Reading the edits to a nanobody designed against a KfrA domain

The target is a KfrA N-terminal DNA-binding domain-containing protein from Burkholderiales, possibly just one domain of it, and the binder is a 119-residue nanobody. Every structure and binding effect here is computed, and however believable, none has been measured.

Target sequence: MTNQYPEVLARLRTDISLTVERLHAGTSPSEIANGLLAQGLTTMEIVIVFREATGASIRDLKGFGQWWSERGVTDRDAFDSWAAKAFLQ

Starting nanobody: QVQLVESGGGLVQAGGSLRLSCAASGSIGNVLAMGWYRQAPGKQRELVATILRTGITIYADSVKGRFTISRDNAKNTVYLQMNSLKPEDTAVYYCRHLSKENSPYFDYWGQGTQVTVSS

The predicted pose of the binder on its target:
Amino acid sequence: MTNQYPEVLARLRTDISLTVERLHAGTSPSEIANGLLAQGLTTMEIVIVFREATGASIRDLKGFGQWWSERGVTDRDAFDSWAAKAFLQ
Amino acid sequence: QVQLVESGGGLVQAGGSLRLSCAASGSIGNVLAMGWYRQAPGKQRELVATILRTGITIYADSVKGRFTISRDNAKNTVYLQMNSLKPEDTAVYYCRHLSKENSPYFDYWGQGTQVTVSS
């Protein structure tokens, strides 16, 4: 295992910044997550983007994978309800 | 009720430096991002630099290597060090703080400070 986290953050910084702005504008977390998947980000990279954009801990984001399939988030209402609780504050 | 107070703008010759400061004059919630935007006459406002809650910085390509954003969280203050200034950096520079307190986002903007770079 190589430690590439700083390189990952550098590569993702634009996605992180855009995610902050999209959440502020009211875009649902499921739409953002599915968009990032369509851009080619891995699930771990998408979790990192949300962690950095919201300040949520890894522990708060632990449920992220519950709604994932090869096509991203399909139960968007459930995901968005969980995300609202996980990102409170 | 929250005001952002910008300082440090002015007239400078090409190649010179300026340091912008922006302080919040009140209580703001959890700060998600602080940053600087600029608008030249006849152009749309554009991002110059932003610093996220976790310390990640983003710069416009046109300023990378010349400008440095930094902050003092205890003072809710963001800074922009502008080196190697060029006439194309001439613009009104706006400070922005984006914060969140539970549901509502609070998007605060300063009144702007003029930066003019003469050749």

Numbering runs sequentially along each chain, not by an antibody scheme. Target residues are always marked as such, and all others belong to the nanobody.

The starting design sits on a mostly helical surface, held by two loops. In CDR2, L52 rests against target I16, I56 against target R13, I58 against target S17 and R53 against target G55, while T54 hydrogen-bonds to target E52. In CDR3, R96 forms a salt bridge with target E21. L98, Y105 and D107 gather around target H24, with Y105 also reaching target L23. Each mutant is compared with the parent sequence, the best design so far, and replaces it only by scoring higher.

What happens when L98P and Y105V are made together in CDR3?

Prediction: The mutant scores below the parent sequence. Both original side chains lie against target H24, and Y105 also covers target L23, but the mutant cannot be placed with confidence. Proline constrains the backbone and valine lacks tyrosine's reach, so either edit could be responsible.

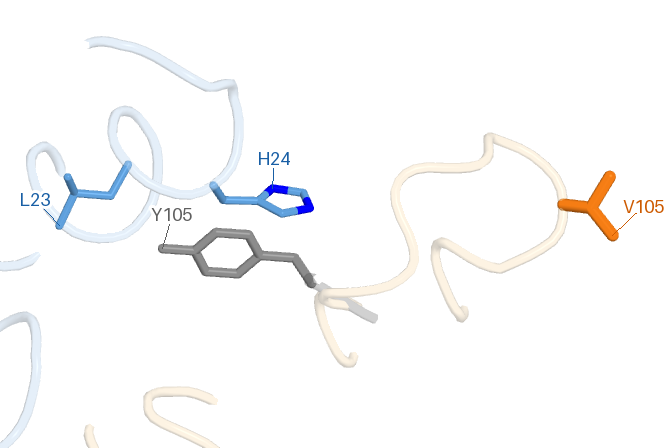
Y105V, overlaid on the parent's pose near target L23 and H24, with the old side chain gray, the new one orange and target residues blue. These views use one predicted model apiece and draw its polar contacts as dashes; the text counts only contacts that most of the models share.

How does I58N, in CDR2, fare?

Prediction: The modelled interface deteriorates. I58 presses against target S17, whereas the asparagine mutant has no dependable pose. Although serine is polar, this patch of helix seems to suit a branched hydrocarbon better than an amide.

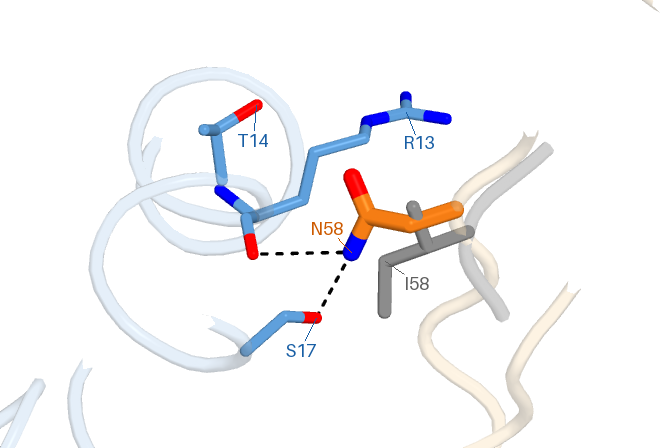
I58N beside target R13, T14 and S17.

What is the effect of L98Y in CDR3?

Prediction: The mutant underperforms in silico. Leucine sits against target H24, and with tyrosine the binding arrangement becomes uncertain. An aromatic ring can stack on histidine, but here it may be too bulky or rigid for the space.

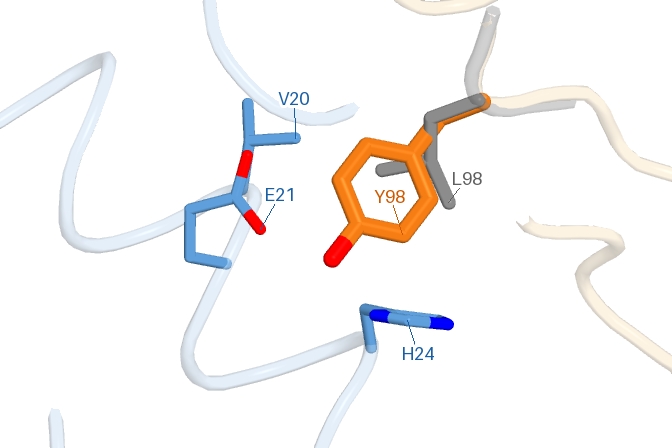
L98Y, overlaid on the parent's pose near target V20, E21 and H24.

What does I58D do in CDR2?

Prediction: This mutant is predicted to bind more weakly. No reliable contact replaces the one between isoleucine and target S17. Aspartate could in principle pair with nearby target R13, but this result and I58N together suggest that nonpolar packing matters more.

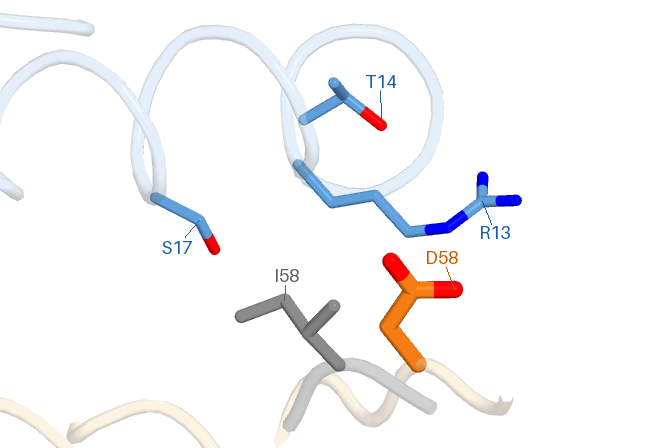
I58D beside target R13, T14 and S17.

How does the design respond to N30D in CDR1?

Prediction: The predicted effect is negative. N30 has no steady contact with the target, yet the aspartate mutant lacks a trustworthy pose, so contacts do not explain the result. The shape hardly changes, which points tentatively to the added negative charge.

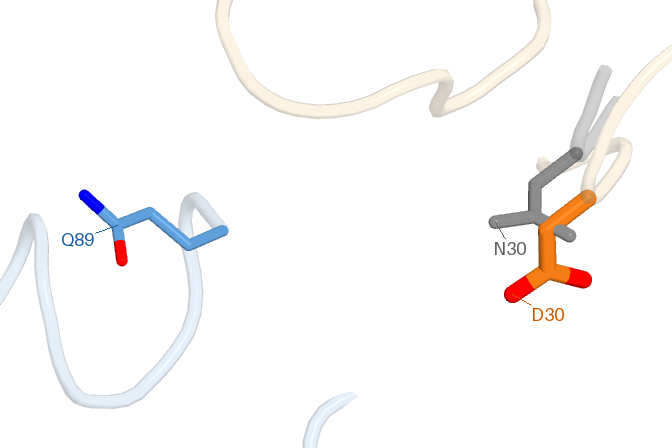
N30D near target Q89.

And what about N30I at the same position?

Prediction: The score is essentially unchanged, and the parent sequence stays. Isoleucine, like asparagine, makes no lasting contact. Elsewhere, K100 gains a hydrogen bond to the backbone of target F87, without net benefit. Position 30 apparently accepts a neutral replacement more readily than an acidic one.

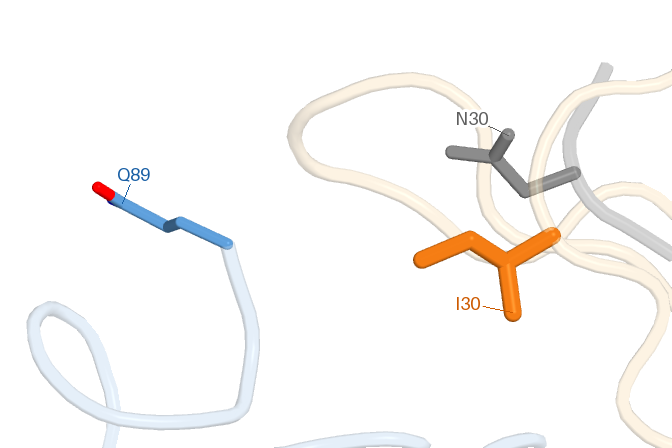
N30I near target Q89.

What follows from L32E in CDR1?

Prediction: The mutant scores below its parent. L32 only grazes target T54, but glutamate leaves the complex without a well-defined arrangement. One possible reason is the cost of partly burying a charge where a hydrophobic side chain sat.

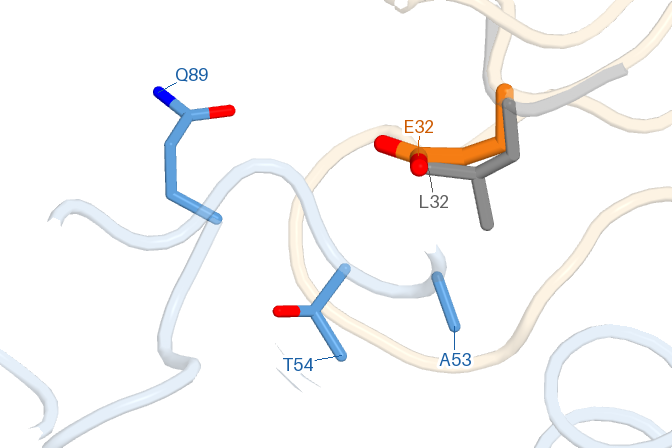
L32E, overlaid on the parent's pose near target A53, T54 and Q89.

What comes of pairing I56V in CDR2 with L98E in CDR3?

Prediction: The pair underperforms in silico. I56 leans on target R13 and L98 on target H24, and neither replacement can be positioned reliably. Valine removes a carbon from one contact and glutamate brings charge to the other, but their effects cannot be separated.

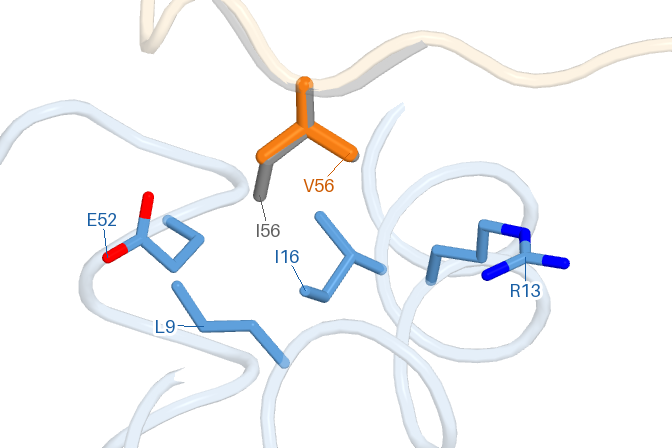
I56V, overlaid on the parent's pose near target L9, R13, I16 and E52.

How does Y105S, in CDR3, compare with the parent sequence?

Prediction: Weaker binding is expected. Tyrosine spans target L23 and H24, while the serine mutant settles into no convincing pose. Serine keeps a hydroxyl but discards the ring, so the broad aromatic surface is probably what counts.

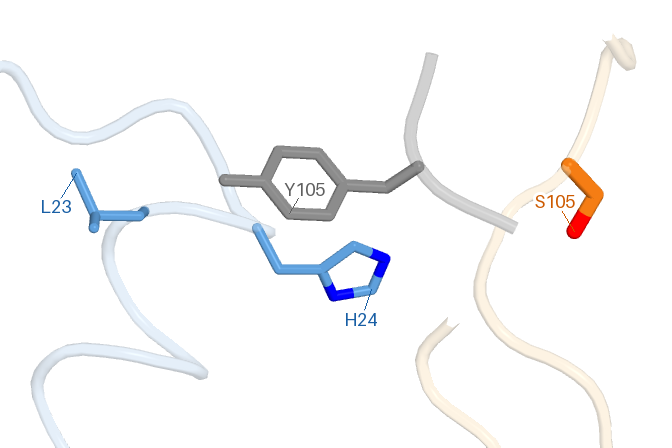
Y105S, overlaid on the parent's pose near target L23 and H24.

What happens with I56L in CDR2 together with P104K in CDR3?

Prediction: The modelled interface improves, and this mutant becomes the parent sequence. Where I56 meets target R13, L56 meets both that residue and target L9. Leucine branches farther from the backbone, which may help it reach this hydrophobic neighbor. Position 104 has no steady contact before or after, but lysine could alter loop flexibility or charge, so neither edit can take sole credit.

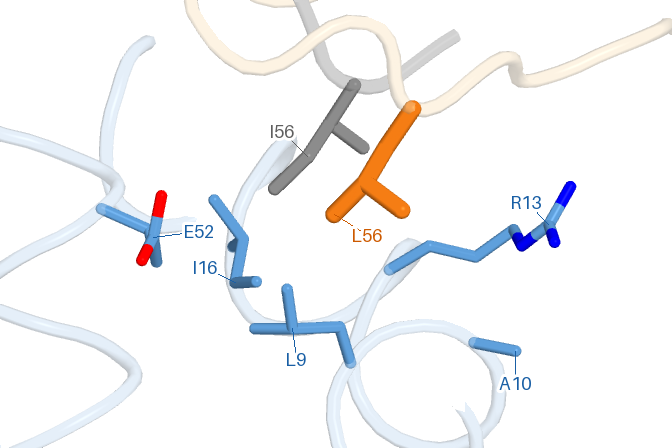
I56L among target L9, A10, R13, I16 and E52.

What do L52K and T54P do together in CDR2?

Prediction: The mutant scores far below the parent sequence. In the parent, L52 lies against target I16 and S17, and T54 hydrogen-bonds to target E52. The mutant has no credible pose. Lysine puts charge on a largely nonpolar contact, while proline removes the hydroxyl and backbone NH that can donate hydrogen bonds. Either could be costly.

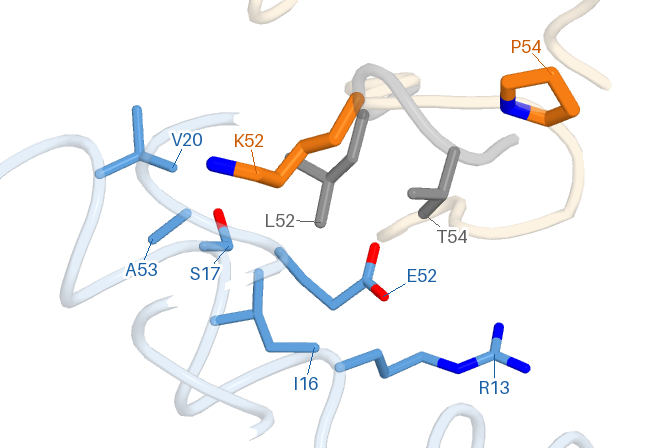
L52K and T54P, overlaid on the parent's pose near target R13, I16, S17, V20, E52 and A53.

What is the outcome of L98F in CDR3?

Prediction: The predicted effect is strongly negative. Leucine's contact with target H24 gives way to an unresolved arrangement. Phenylalanine lacks tyrosine's hydroxyl and also loses, suggesting that the ring itself fits poorly.

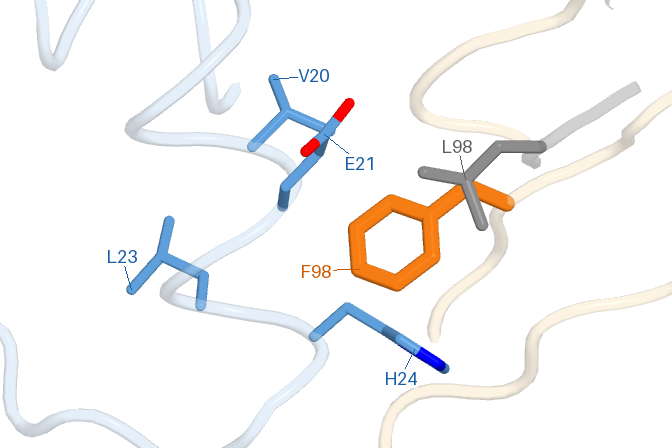
L98F beside target V20, E21, L23 and H24.

How does L52E, in CDR2, turn out?

Prediction: This mutant is predicted to bind much more weakly. The leucine that covers target I16 and S17 is gone, and no firm pose emerges. This time position 52 is tested alone, and the likely problem is a carboxylate facing the hydrocarbon of target I16.

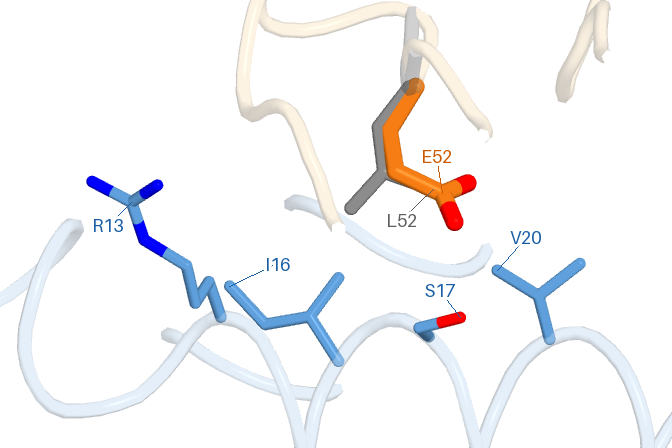
L52E, overlaid on the parent's pose near target R13, I16, S17 and V20.

What does L32I do in CDR1?

Prediction: The mutant outperforms its parent in silico and takes its place. Both side chains just brush target V20, A53 and T54. Elsewhere, L56 gains contact with target E52, while R53 loses its packing against target G55. The local contacts do not explain the gain, though isoleucine may subtly reseat the loops while keeping the site hydrophobic.

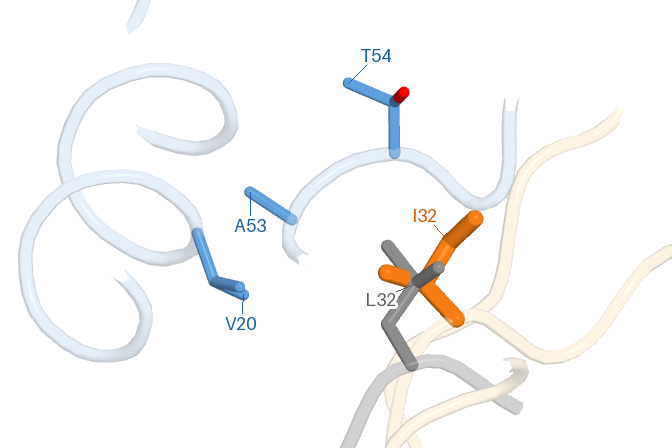
L32I beside target V20, A53 and T54.

How does R53K, in CDR2, change things?

Prediction: Tighter binding is predicted, and the edit is carried forward. R53 only skims target T54 and G55 in the parent, whereas K53 packs against target G55. Lysine keeps the positive charge, and its slimmer tip may fit more easily against the backbone that glycine leaves exposed.

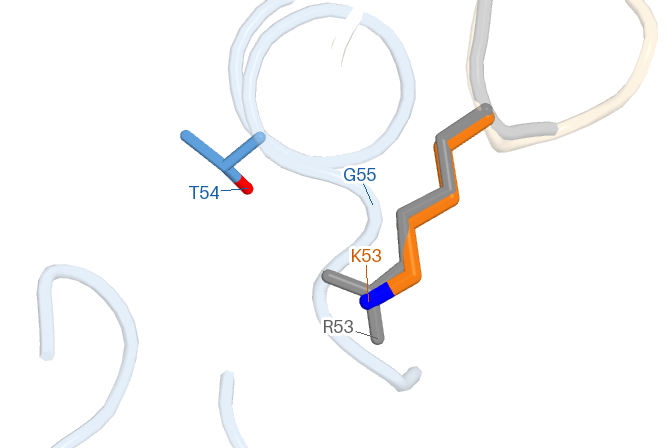
R53K beside target T54 and G55.

What results from T54V in CDR2 combined with S103R in CDR3?

Prediction: The modelled interface deteriorates sharply. T54 hydrogen-bonds to target E52 and S103 lightly touches target L88 and Q89, but the mutant's placement is unreliable. Valine has threonine's shape without its hydroxyl, making the lost bond a plausible cause. The bulky arginine could also be responsible.

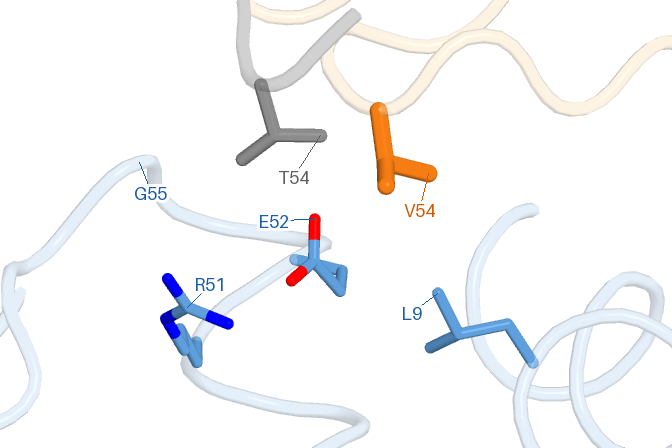
T54V near target L9, R51, E52 and G55.

How does L98F fare now that the parent sequence carries L32I and R53K?

Prediction: It again scores far below its parent. Leucine still rests on target H24, and phenylalanine still yields no clear pose. The changes in the other loops evidently do not make a ring acceptable here.

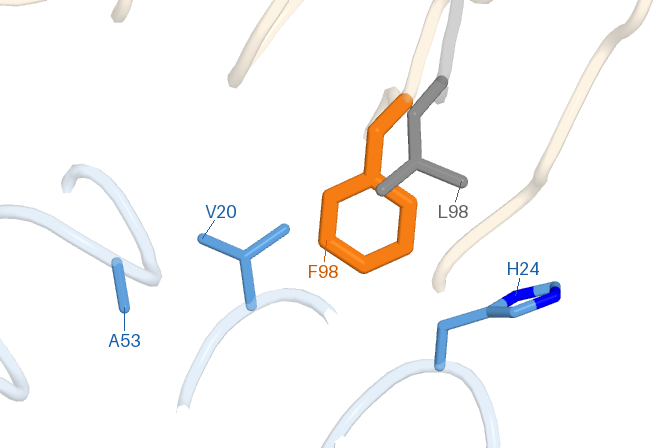
L98F beside target V20, H24 and A53.

What is the effect of D107S in CDR3?

Prediction: The predicted effect is negative. Aspartate packs against target H24, whereas serine hydrogen-bonds to it, as R96 now does too. K100 trades its hydrogen bond to the backbone of target L88 for bonds to the backbones of target T54 and F87, and K53 loses its packing on target G55. That loss, or the missing negative charge near the histidine, may outweigh the new bonds.

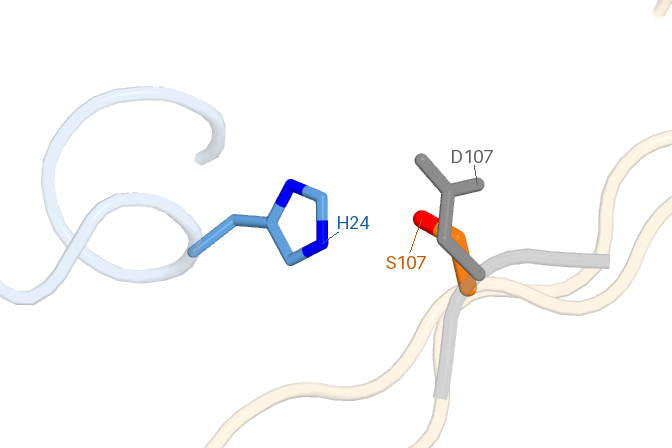
D107S beside target H24.

And what about D107L at that position?

Prediction: The mutant underperforms badly in silico. Aspartate's contact with target H24 has no dependable counterpart with leucine. Serine keeps some polarity and costs less, so this position appears to favor a polar group, preferably a carboxylate.

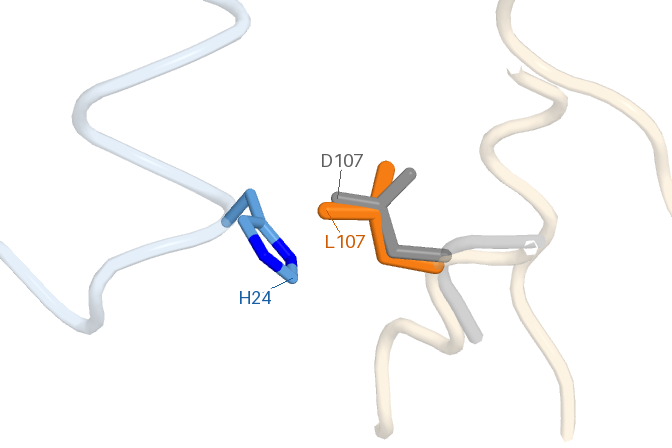
D107L beside target H24.

The best design is the mutant that introduces R53K. It carries L32I, R53K, I56L and P104K, scores far above the starting nanobody, and has a confidently modelled interface.

Final nanobody: QVQLVESGGGLVQAGGSLRLSCAASGSIGNVIAMGWYRQAPGKQRELVATILKTGLTIYADSVKGRFTISRDNAKNTVYLQMNSLKPEDTAVYYCRHLSKENSKYFDYWGQGTQVTVSS

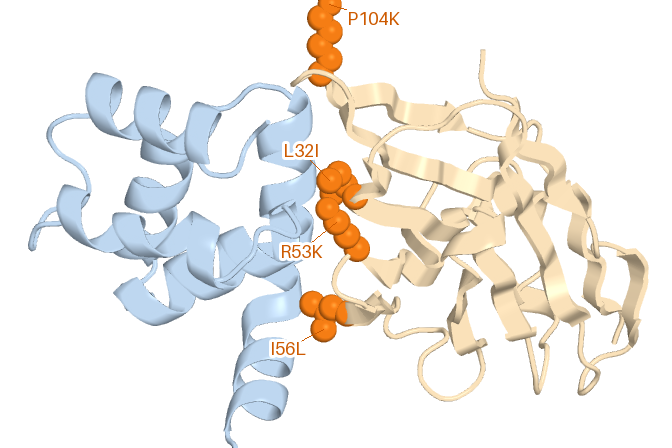
The whole final complex, with the target pale blue, the nanobody pale orange and the side chains that differ from the start as orange spheres.

For this target, the predictions favor aliphatic CDR2 side chains along the helix bearing target R13, I16 and S17. That means leucine at 52, isoleucine at 58 and leucine at 56, which reaches target L9, R13, I16 and E52, although its benefit is seen only alongside P104K. They also favor lysine at 53 against target G55 and isoleucine at 32. Polar links complete the interface, joining T54 to target E52, the T57 backbone to target R13, R96 to target E21 and K100 to the backbone of target L88, though none is tested by a single edit of its own. Around target H24, the preferred set is leucine at 98, tyrosine at 105 and aspartate at 107.

The predictions disfavor acidic residues at 30, 32, 52 and 58, an amide at 58, aromatic rings at 98, a small side chain at 105, and serine or especially leucine at 107. Both mutants that remove the hydroxyl at 54 fare very poorly, though each carries another edit. Overall, the modelled gains come mostly from modest changes of shape that preserve side-chain chemistry, and extra hydrogen bonds alone do not ensure a better design.